The target, a DUF3791 domain-containing protein from the FCB group, has the sequence: MNEQQQNRVTYIIYCINAFAERYKLSAKQAFAYLQRFKGLVFLDECYEAEHQLSLSDAVDDLSVICKRNGGGLG

The starting design, an 87-residue minibinder, has the sequence: SRREELRELFEEIAEIYESDLSEEEKEEKVEEVIEKIDKIVEKSENPQQKKLYPVIKELLLEGLAPELLEQFGSKAFVEAMVDLLNQ

Folding the sequences together gives this model.
């Protein structure tokens, strides 16, 4: 089993949930937003650094990245 | 065991998403498997698991599962779902 790939999947789920809670979104809305504005790509590319942060700090980073890519939240 | 039951159900979900069925057929079949997972989670005494499961269910039905399967493979997807729901 590749535990690193498994952990990346669980991390994505936790981040979507934390983002949804931060902005009072449904999980569907958070997923669509993070997908559209490159938040999910960011999490995958920067996993090694991001998963060591608190979820609150990771959501801060997602807010910044998504806004830079055209998102309206944050 | 509960872990093995969950693994088999998520393996079935992965197989459905990897099939040549239409999107509508995939949703119908995944919902049938989700009903079985609902019953397993309903019996759980873990409050975090009960809180997280509705989020996972919504995301599975809204297109996250095929992306995770494509990017990480069925084994990583299945084991992640099992770990999230069998804490």
């Amino acid at each position: 089993m590749n535990e690193q790939q498994q952990n990346r999947v669980t991390y994505i789920i936790y981040c979507i949930n934390a983002f949804a809670e931060r902005y009072k979104l449904s999980a569907k809305q958070a997923f669509a937003y993070l997908q559209r504005f490159k938040g999910l790509v960011f999490l995958d590319e920067c996993y090694e650094a991001e998963h060591q942060l608190s979820l609150s700090d990771a959501v801060d980073d997602l807010s910044v990245i998504c806004k830079r890519n055209g998102g309206g939240l944050g | 065991s509960r872990r093995e039951e969950l693994r088999e159900l998520f393996e079935e979900i992965a197989e459905i998403y990897e099939s040549d069925l239409s999107e509508e057929e995939k949703e119908e079949k995944v919902e049938e498997v989700i009903e079985k997972i609902d019953k397993i989670v309903e019996k759980s005494e873990n409050p975090q698991q009960k809180k997280l499961y509705p989020v996972i269910k919504e995301l599975l039905l809204e297109g996250l599962a095929p992306e995770l399967l494509e990017q990480f493979g069925s084994k990583a997807f299945v084991e992640a779902m099992v770990d999230l729901l069998n804490q």

The site is largely helical. Its nonpolar residues include Val9, Ile12, Ile13, Ile16, Ala27 and Phe31, alongside polar or charged Gln5, Gln6, Asn17, Lys28, Gln35 and Asp44. The binder meets it with helices 3, 4 and 5. All structures and binding effects described here are computed, not measured. Each step applies swaps to the incumbent, the best design so far, and is compared with it.

Step 1 combines E67K and A76G. In the starting design, binder Glu67 hydrogen-bonds to target Gln35, and binder Ala76 rests on target Gln5. The result is a large predicted loss, with no reliable placement of the binder. Charge reversal or a helix loosened by glycine could be responsible.

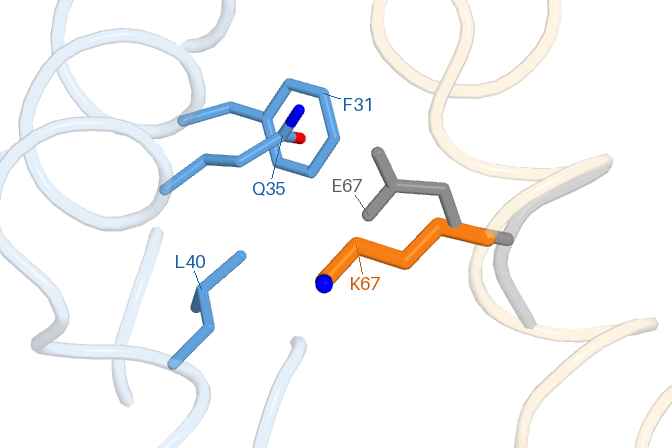
E67K near target Phe31, Gln35 and Leu40, with the old side chain gray, the new one orange and target residues blue. Only one of the repeated predictions is pictured each time, with dashes for its possible hydrogen bonds; the discussion ignores those that don't recur across predictions.

Step 2 makes Q71K and F72Y in helix 4, where Gln71 hydrogen-bonds to target Asp44 and Phe72 lies against target Gln5, Arg8, Val9 and Ile12. The variant is predicted to bind more tightly and becomes the incumbent. Lys71 forms a salt bridge with Asp44, while Tyr72 keeps the ring's contacts and adds a hydrogen bond to that same aspartate. Both plausibly suit the carboxylate, though their contributions cannot be separated.

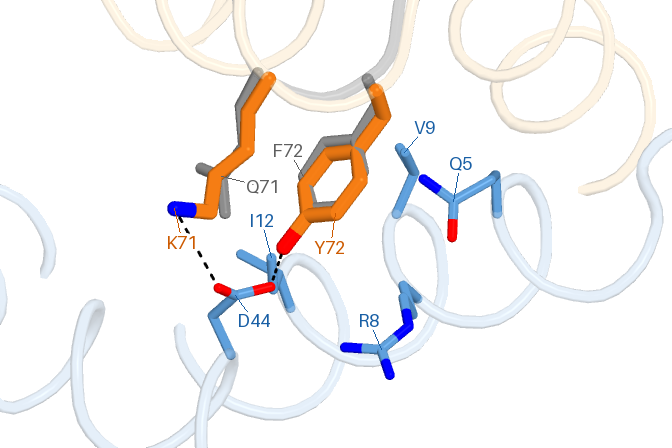
F72Y and Q71K with target Gln5, Arg8, Val9, Ile12 and Asp44.

Step 3, E32K, reverses a charge on helix 2, at a position with no lasting contact with the target. Predicted binding is essentially unchanged, and the swap is not kept. The lysine also stays clear of the target, which probably explains the indifference.

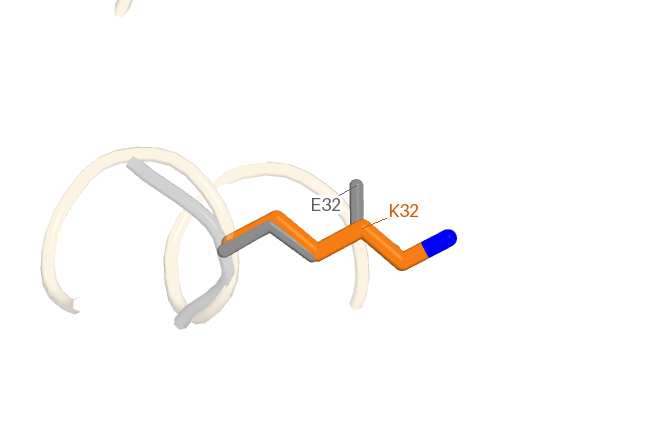
E32K, with no target residue close enough to draw.

Step 4 brings together V55L, E62Y, E79Q and A80H. Binder Val55 touches target Asn17 and Ala27, Glu62 pairs with target Lys28, and Glu79 and Ala80 meet target Gln6 and Val9, respectively. This design is predicted to bind far more weakly, and its bound arrangement is uncertain. Removing the salt bridge or crowding the interface with larger side chains may be the cause.

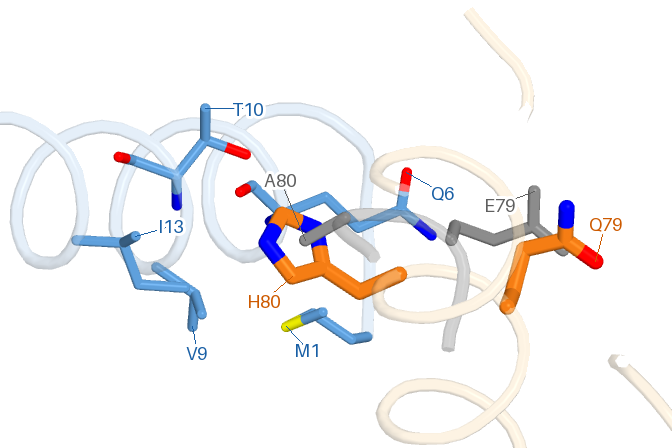
A80H and E79Q with target Met1, Gln6, Val9, Thr10 and Ile13.

In step 5 the swaps are Q48F, K51I, L64F and K71S. Binder Gln48 has no regular partner, Leu64 touches target Phe31, and Lys51 and Lys71 form salt bridges with target Glu21 and Asp44. A large predicted loss follows. Phe48 reaches target Tyr14 and Phe64 adds target Ile12, Ile13 and Ile16, but the salt bridges disappear. The added nonpolar contact apparently cannot replace the charge pairing.

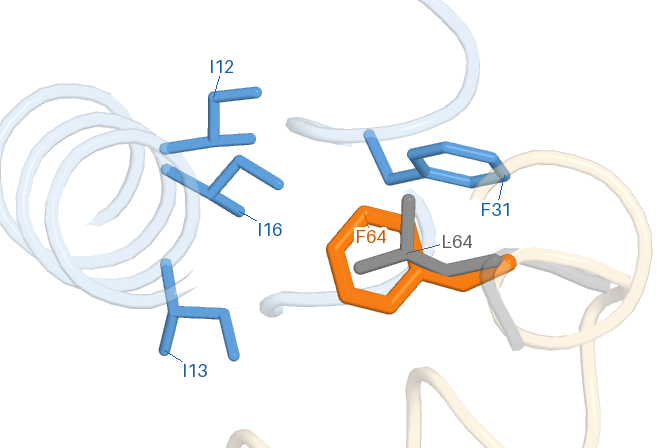
L64F with target Ile12, Ile13, Ile16 and Phe31.

Step 6 introduces Q48M, L52P, D83N and L84V. Binder Gln48 is unengaged and Leu52 only grazes the site, whereas Asp83 hydrogen-bonds to target Gln6 and Leu84 covers target Thr10, Ile13 and Tyr14. Binding is predicted to be much weaker. Val84 keeps the leucine's partners, but Asn83 loses the hydrogen bond. Proline may also distort helix 3, where binder Glu58 and Leu59 give up contacts.

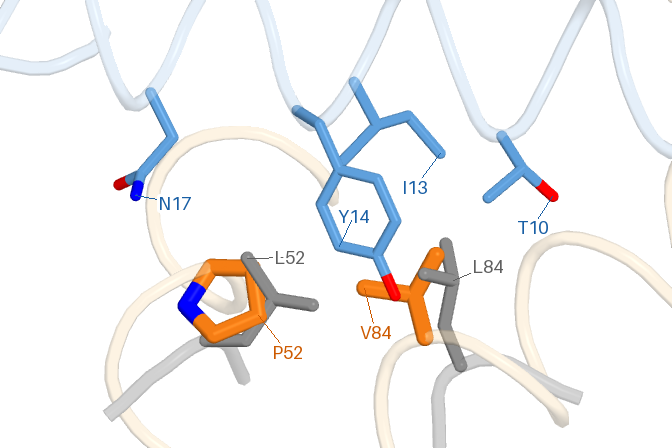
L84V and L52P with target Thr10, Ile13, Tyr14 and Asn17.

Step 7 tests K51R, E58N, L59F and A76I. Binder Lys51 pairs with target Glu21, Glu58 hydrogen-bonds to the backbone of target Lys28, Leu59 contacts target Ile16, Ala27 and Phe31, and Ala76 meets target Gln5. The predicted loss is large. No dependable complex emerges, so excess bulk and a shorter reach at position 58 remain only possible explanations.

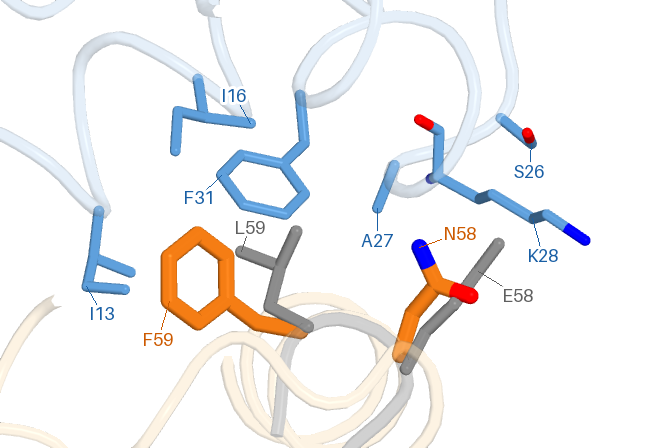
L59F and E58N laid onto the earlier design's pose, with target Ile13, Ile16, Ser26, Ala27, Lys28 and Phe31.

Step 8 applies K51T, V55I, K71F and A80I. The binder's lysines pair with target Glu21 and Asp44, Val55 sits on target Asn17 and Ala27, and Ala80 touches target Val9. The variant is predicted to bind far more weakly and cannot be placed with confidence. As in step 5, both lysines are removed, although the bulkier isoleucines could also contribute.

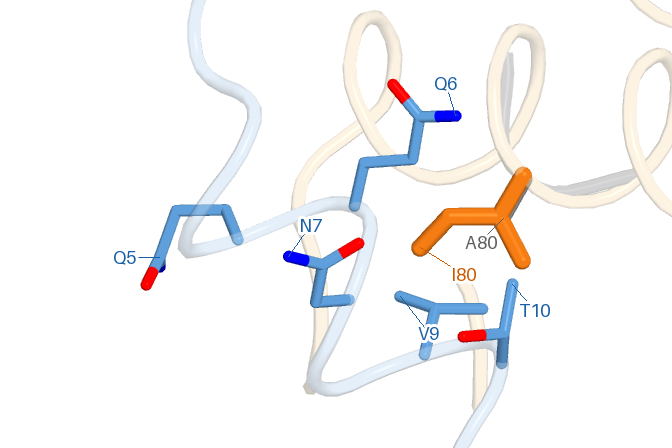
A80I laid onto the earlier design's pose, with target Gln5, Gln6, Asn7, Val9 and Thr10.

Step 9 is the single swap E67I, replacing the helix 4 glutamate that hydrogen-bonds to target Gln35. It gives a predicted gain and joins Q71K and F72Y in the incumbent. Ile67 gives up the hydrogen bond and leans on target Phe31. Covering an aromatic ring is probably worth more here than a polar bond for which water competes.

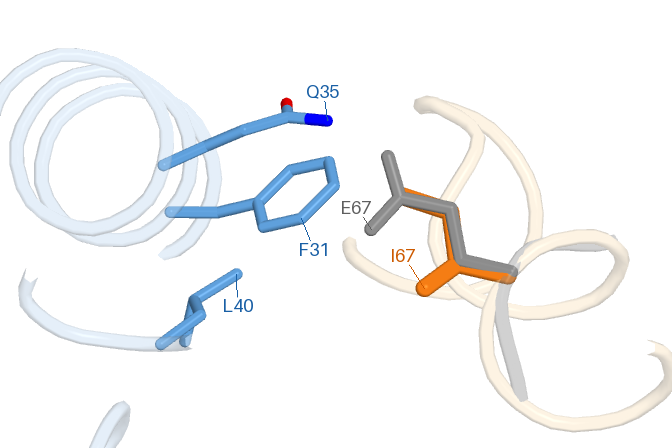
E67I with target Phe31, Gln35 and Leu40.

Step 10 makes V30I, E45K, Q49V and L84I. Of these binder residues, only Leu84 consistently touches the target, at Thr10, Ile13 and Tyr14. The design is predicted to bind more tightly, and all four swaps are carried forward. Ile84 keeps the same partners, and the other three remain off the interface. Binder Leu52 settles against target Tyr14 and Asn17, while some contacts lapse, including Leu59 with target Ile16. Subtle repacking may explain the gain, but no single swap can be credited.

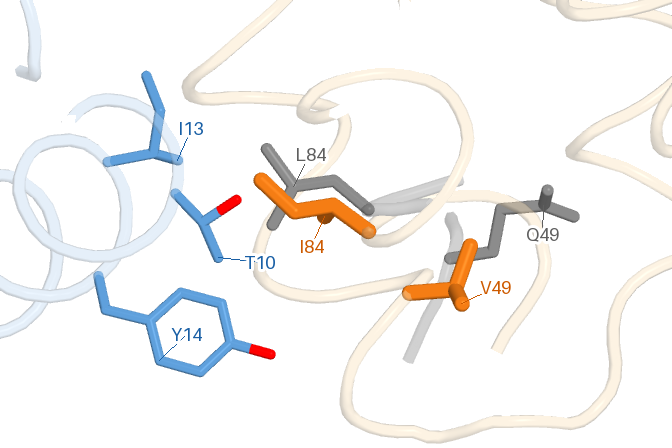
L84I and Q49V with target Thr10, Ile13 and Tyr14.

Step 11 pairs I34V with F77W. Binder Ile34 has no stable target contact, and Phe77 only brushes target Val9. The outcome is a predicted loss. Neither replacement gains a partner, while binder Ala80 loses target Thr10, and binder Ile84 and Gln87 lose target Tyr14. Altered packing within the binder may have nudged helix 5.

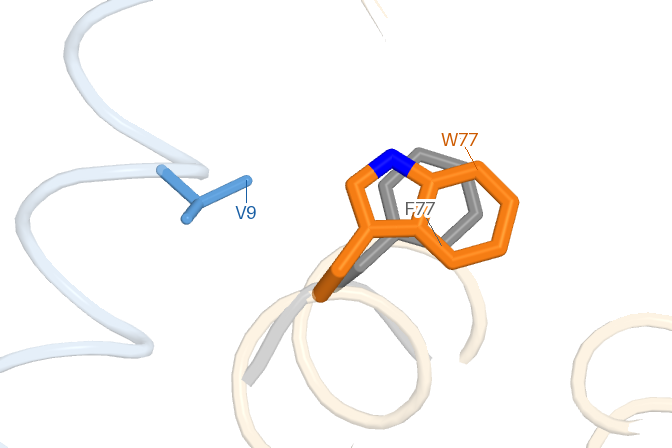
F77W beside target Val9.

Step 12 restores starting residues through I30V, I67E, K71Q and Y72F. Binder Ile30 is off the interface, Ile67 touches target Phe31, and Lys71 and Tyr72 engage target Asp44. Predicted binding is much weaker. Glu67 regains target Gln35, but Gln71 hardly reaches Asp44 and Phe72 cannot hydrogen-bond to it. This supports the reading of steps 2 and 9, that helix 4 benefits from engaging Asp44 and Phe31.

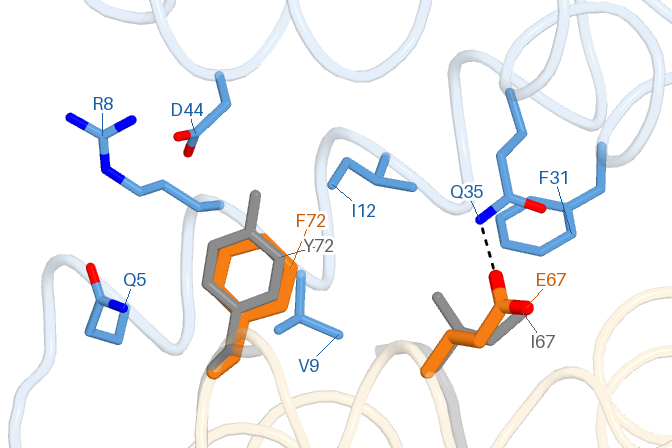
Y72F and I67E with target Gln5, Arg8, Val9, Ile12, Phe31, Gln35 and Asp44.

Step 13 tries L59F alone, at a helix 3 leucine that lies on target Ala27 and Phe31. The swap brings a large predicted loss. Phe59 adds target Ile13 and Ile16, but neighbouring binder Glu58 loses its hydrogen bonds to target Ser26 and the backbone of Ala27 and Lys28. The larger ring seems to gain its contacts by displacing a polar anchor.

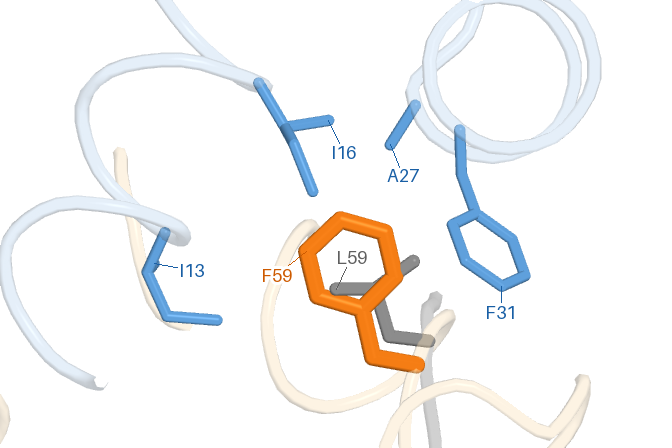
L59F with target Ile13, Ile16, Ala27 and Phe31.

Step 14 combines E58I, L68D, K75M and A80D. Binder Glu58 holds the hydrogen bonds just described, Leu68 touches target Ile12 and Phe31, Ala80 touches target Val9 and Thr10, and Lys75 has no steady partner. The variant is predicted to bind far more weakly. The binder shifts, the Ile58 side chain cannot hydrogen-bond, and both aspartates make little or no contact. Placing carboxylates against largely nonpolar surface is a likely cost, since they must shed water without finding a partner.

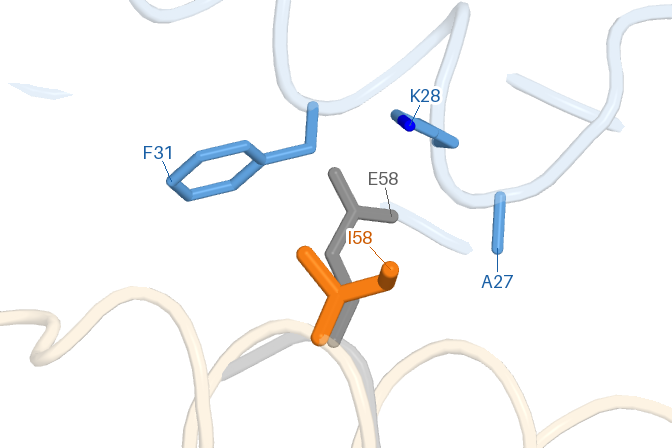
E58I with target Ala27, Lys28 and Phe31, the old binder laid onto the new pose.

Step 15 makes L64N and L68V in helix 4. Both leucines contact target Phe31, with Leu64 also on target Lys28 and Leu68 on target Ile12. A large loss is predicted. Asn64 retains only Phe31, Val68 moves to target Val9, and binder Glu58 loses its hydrogen bonds. The smaller side chains may seat the binder differently, with effects reaching helix 3.

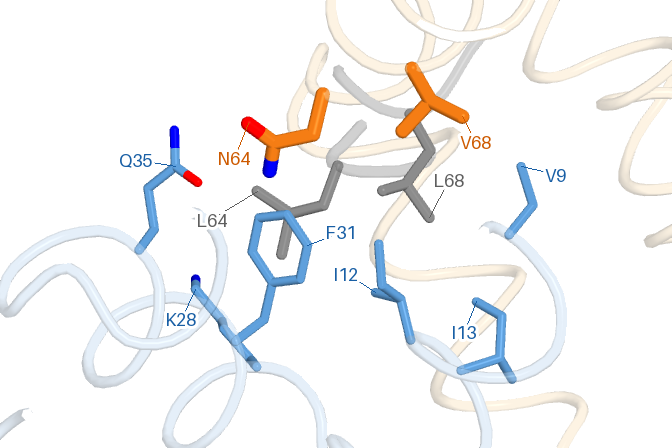
L64N and L68V with target Val9, Ile12, Ile13, Lys28, Phe31 and Gln35.

Step 16, L64R, changes only the leucine lying against target Lys28 and Phe31. This design is predicted to bind more weakly. Arg64 keeps Phe31 but loses Lys28, perhaps because a positive side chain is a poorer neighbour for lysine than a compact nonpolar one.

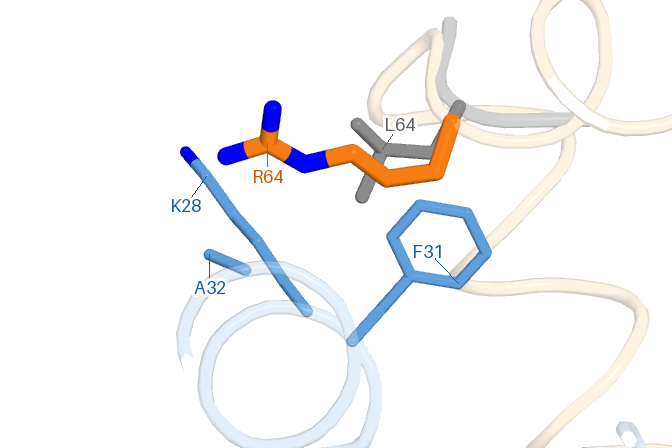
L64R with target Lys28, Phe31 and Ala32.

Step 17 introduces Y17L, L52K, L60A and L64P. Binder Tyr17 and Leu60 make no sustained target contact, while Leu52 touches target Tyr14 and Asn17, and Leu64 target Lys28 and Phe31. The predicted loss is large, and the binding geometry is unresolved. Proline in helix 4 and smaller residues at positions 17 and 60 could undermine the binder's own fold.

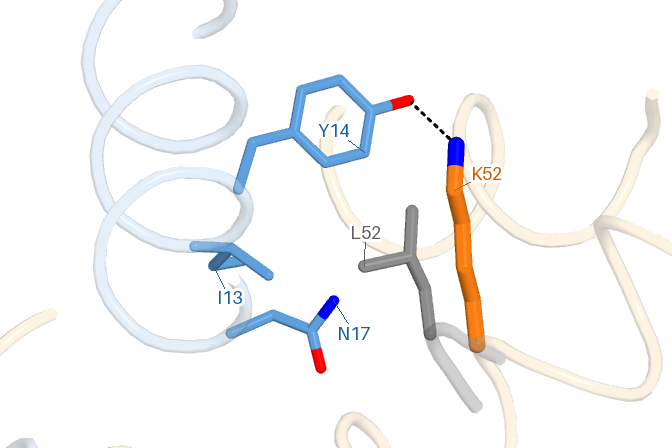
L52K with target Ile13, Tyr14 and Asn17.

Step 18 pairs Y72W with E79G. Binder Tyr72 sits among target Gln5, Arg8, Val9 and Ile12 and hydrogen-bonds to Asp44, while binder Glu79 touches target Gln6. Much weaker binding is predicted. Trp72 loses Ile12 and the hydrogen bond, and binder Leu68 leaves target Ile12 and Phe31, although the Gly79 backbone bonds to Gln6. The indole may be too large, or glycine may loosen helix 5.

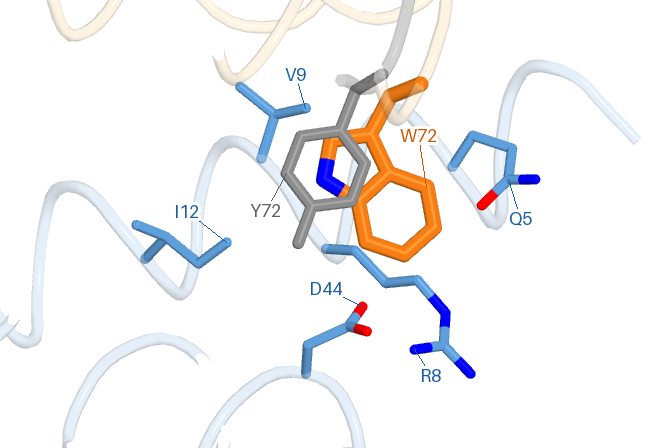
Y72W with target Gln5, Arg8, Val9, Ile12 and Asp44.

Step 19 is K71E, at the binder lysine resting against target Asp44. The variant is predicted to bind far more weakly. Glu71 leaves Asp44 and only skims target Gln5, while binder Leu64, Leu68 and Ala80 also shed contacts. Repulsion between the carboxylates is the likely cause.

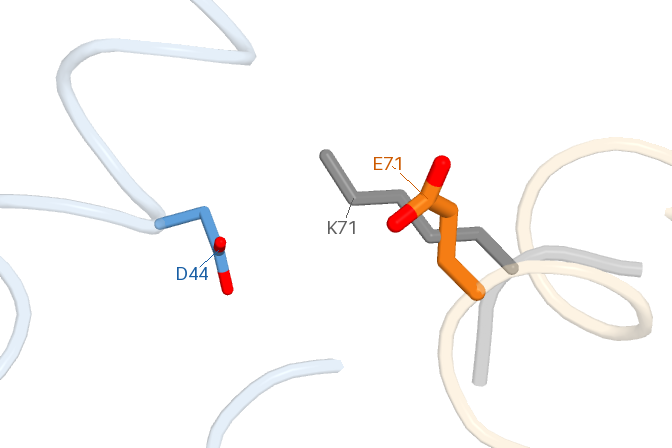
K71E beside target Asp44.

The best design overall is the incumbent from step 10, which carries V30I, E45K, Q49V, E67I, Q71K, F72Y and L84I. It is predicted to bind far more tightly than the start, with a confidently modelled interface.

Its sequence is: SRREELRELFEEIAEIYESDLSEEEKEEKIEEVIEKIDKIVEKSKNPQVKKLYPVIKELLLEGLAPILLEKYGSKAFVEAMVDILNQ

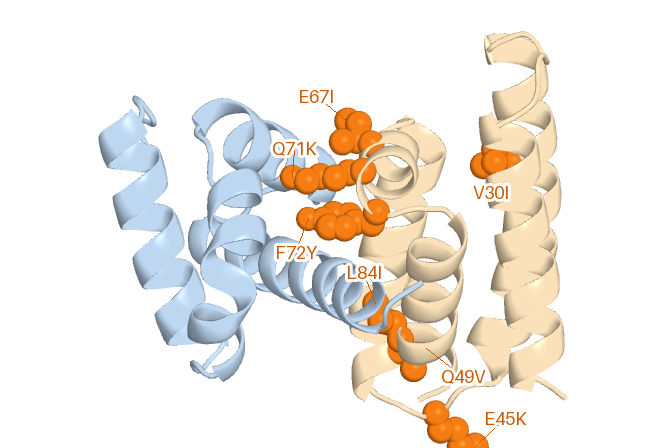
The final complex, with the target pale blue, the binder pale orange and side chains that differ from the start as orange spheres.

The predictions favor a binder that covers the target's nonpolar surface with moderately sized side chains and matches the polar groups around it. On helix 4, that means aliphatic Leu64, Ile67 and Leu68 around target Phe31, with positive Lys71 and the Tyr72 hydroxyl at target Asp44. On helix 3, they favor Glu58 bonding to target Ser26 and the adjoining backbone, and leucine over phenylalanine at position 59. Binder Lys51 and Glu62 supply salt bridges to target Glu21 and Lys28. Helix 5 presents small Ala76 and Ala80, Asp83 for target Gln6, and Ile84 for target Thr10, Ile13 and Tyr14.

Single swaps support the preferences at binder positions 59, 64, 67 and 71, while the rest are inferred from contacts and combined swaps. The predictions disfavor negative charge facing Asp44, arginine beside Lys28, and extra bulk that adds contact at the expense of hydrogen bonds. Less directly, they also argue against carboxylates on the nonpolar surface and against proline or glycine in the contacting helices.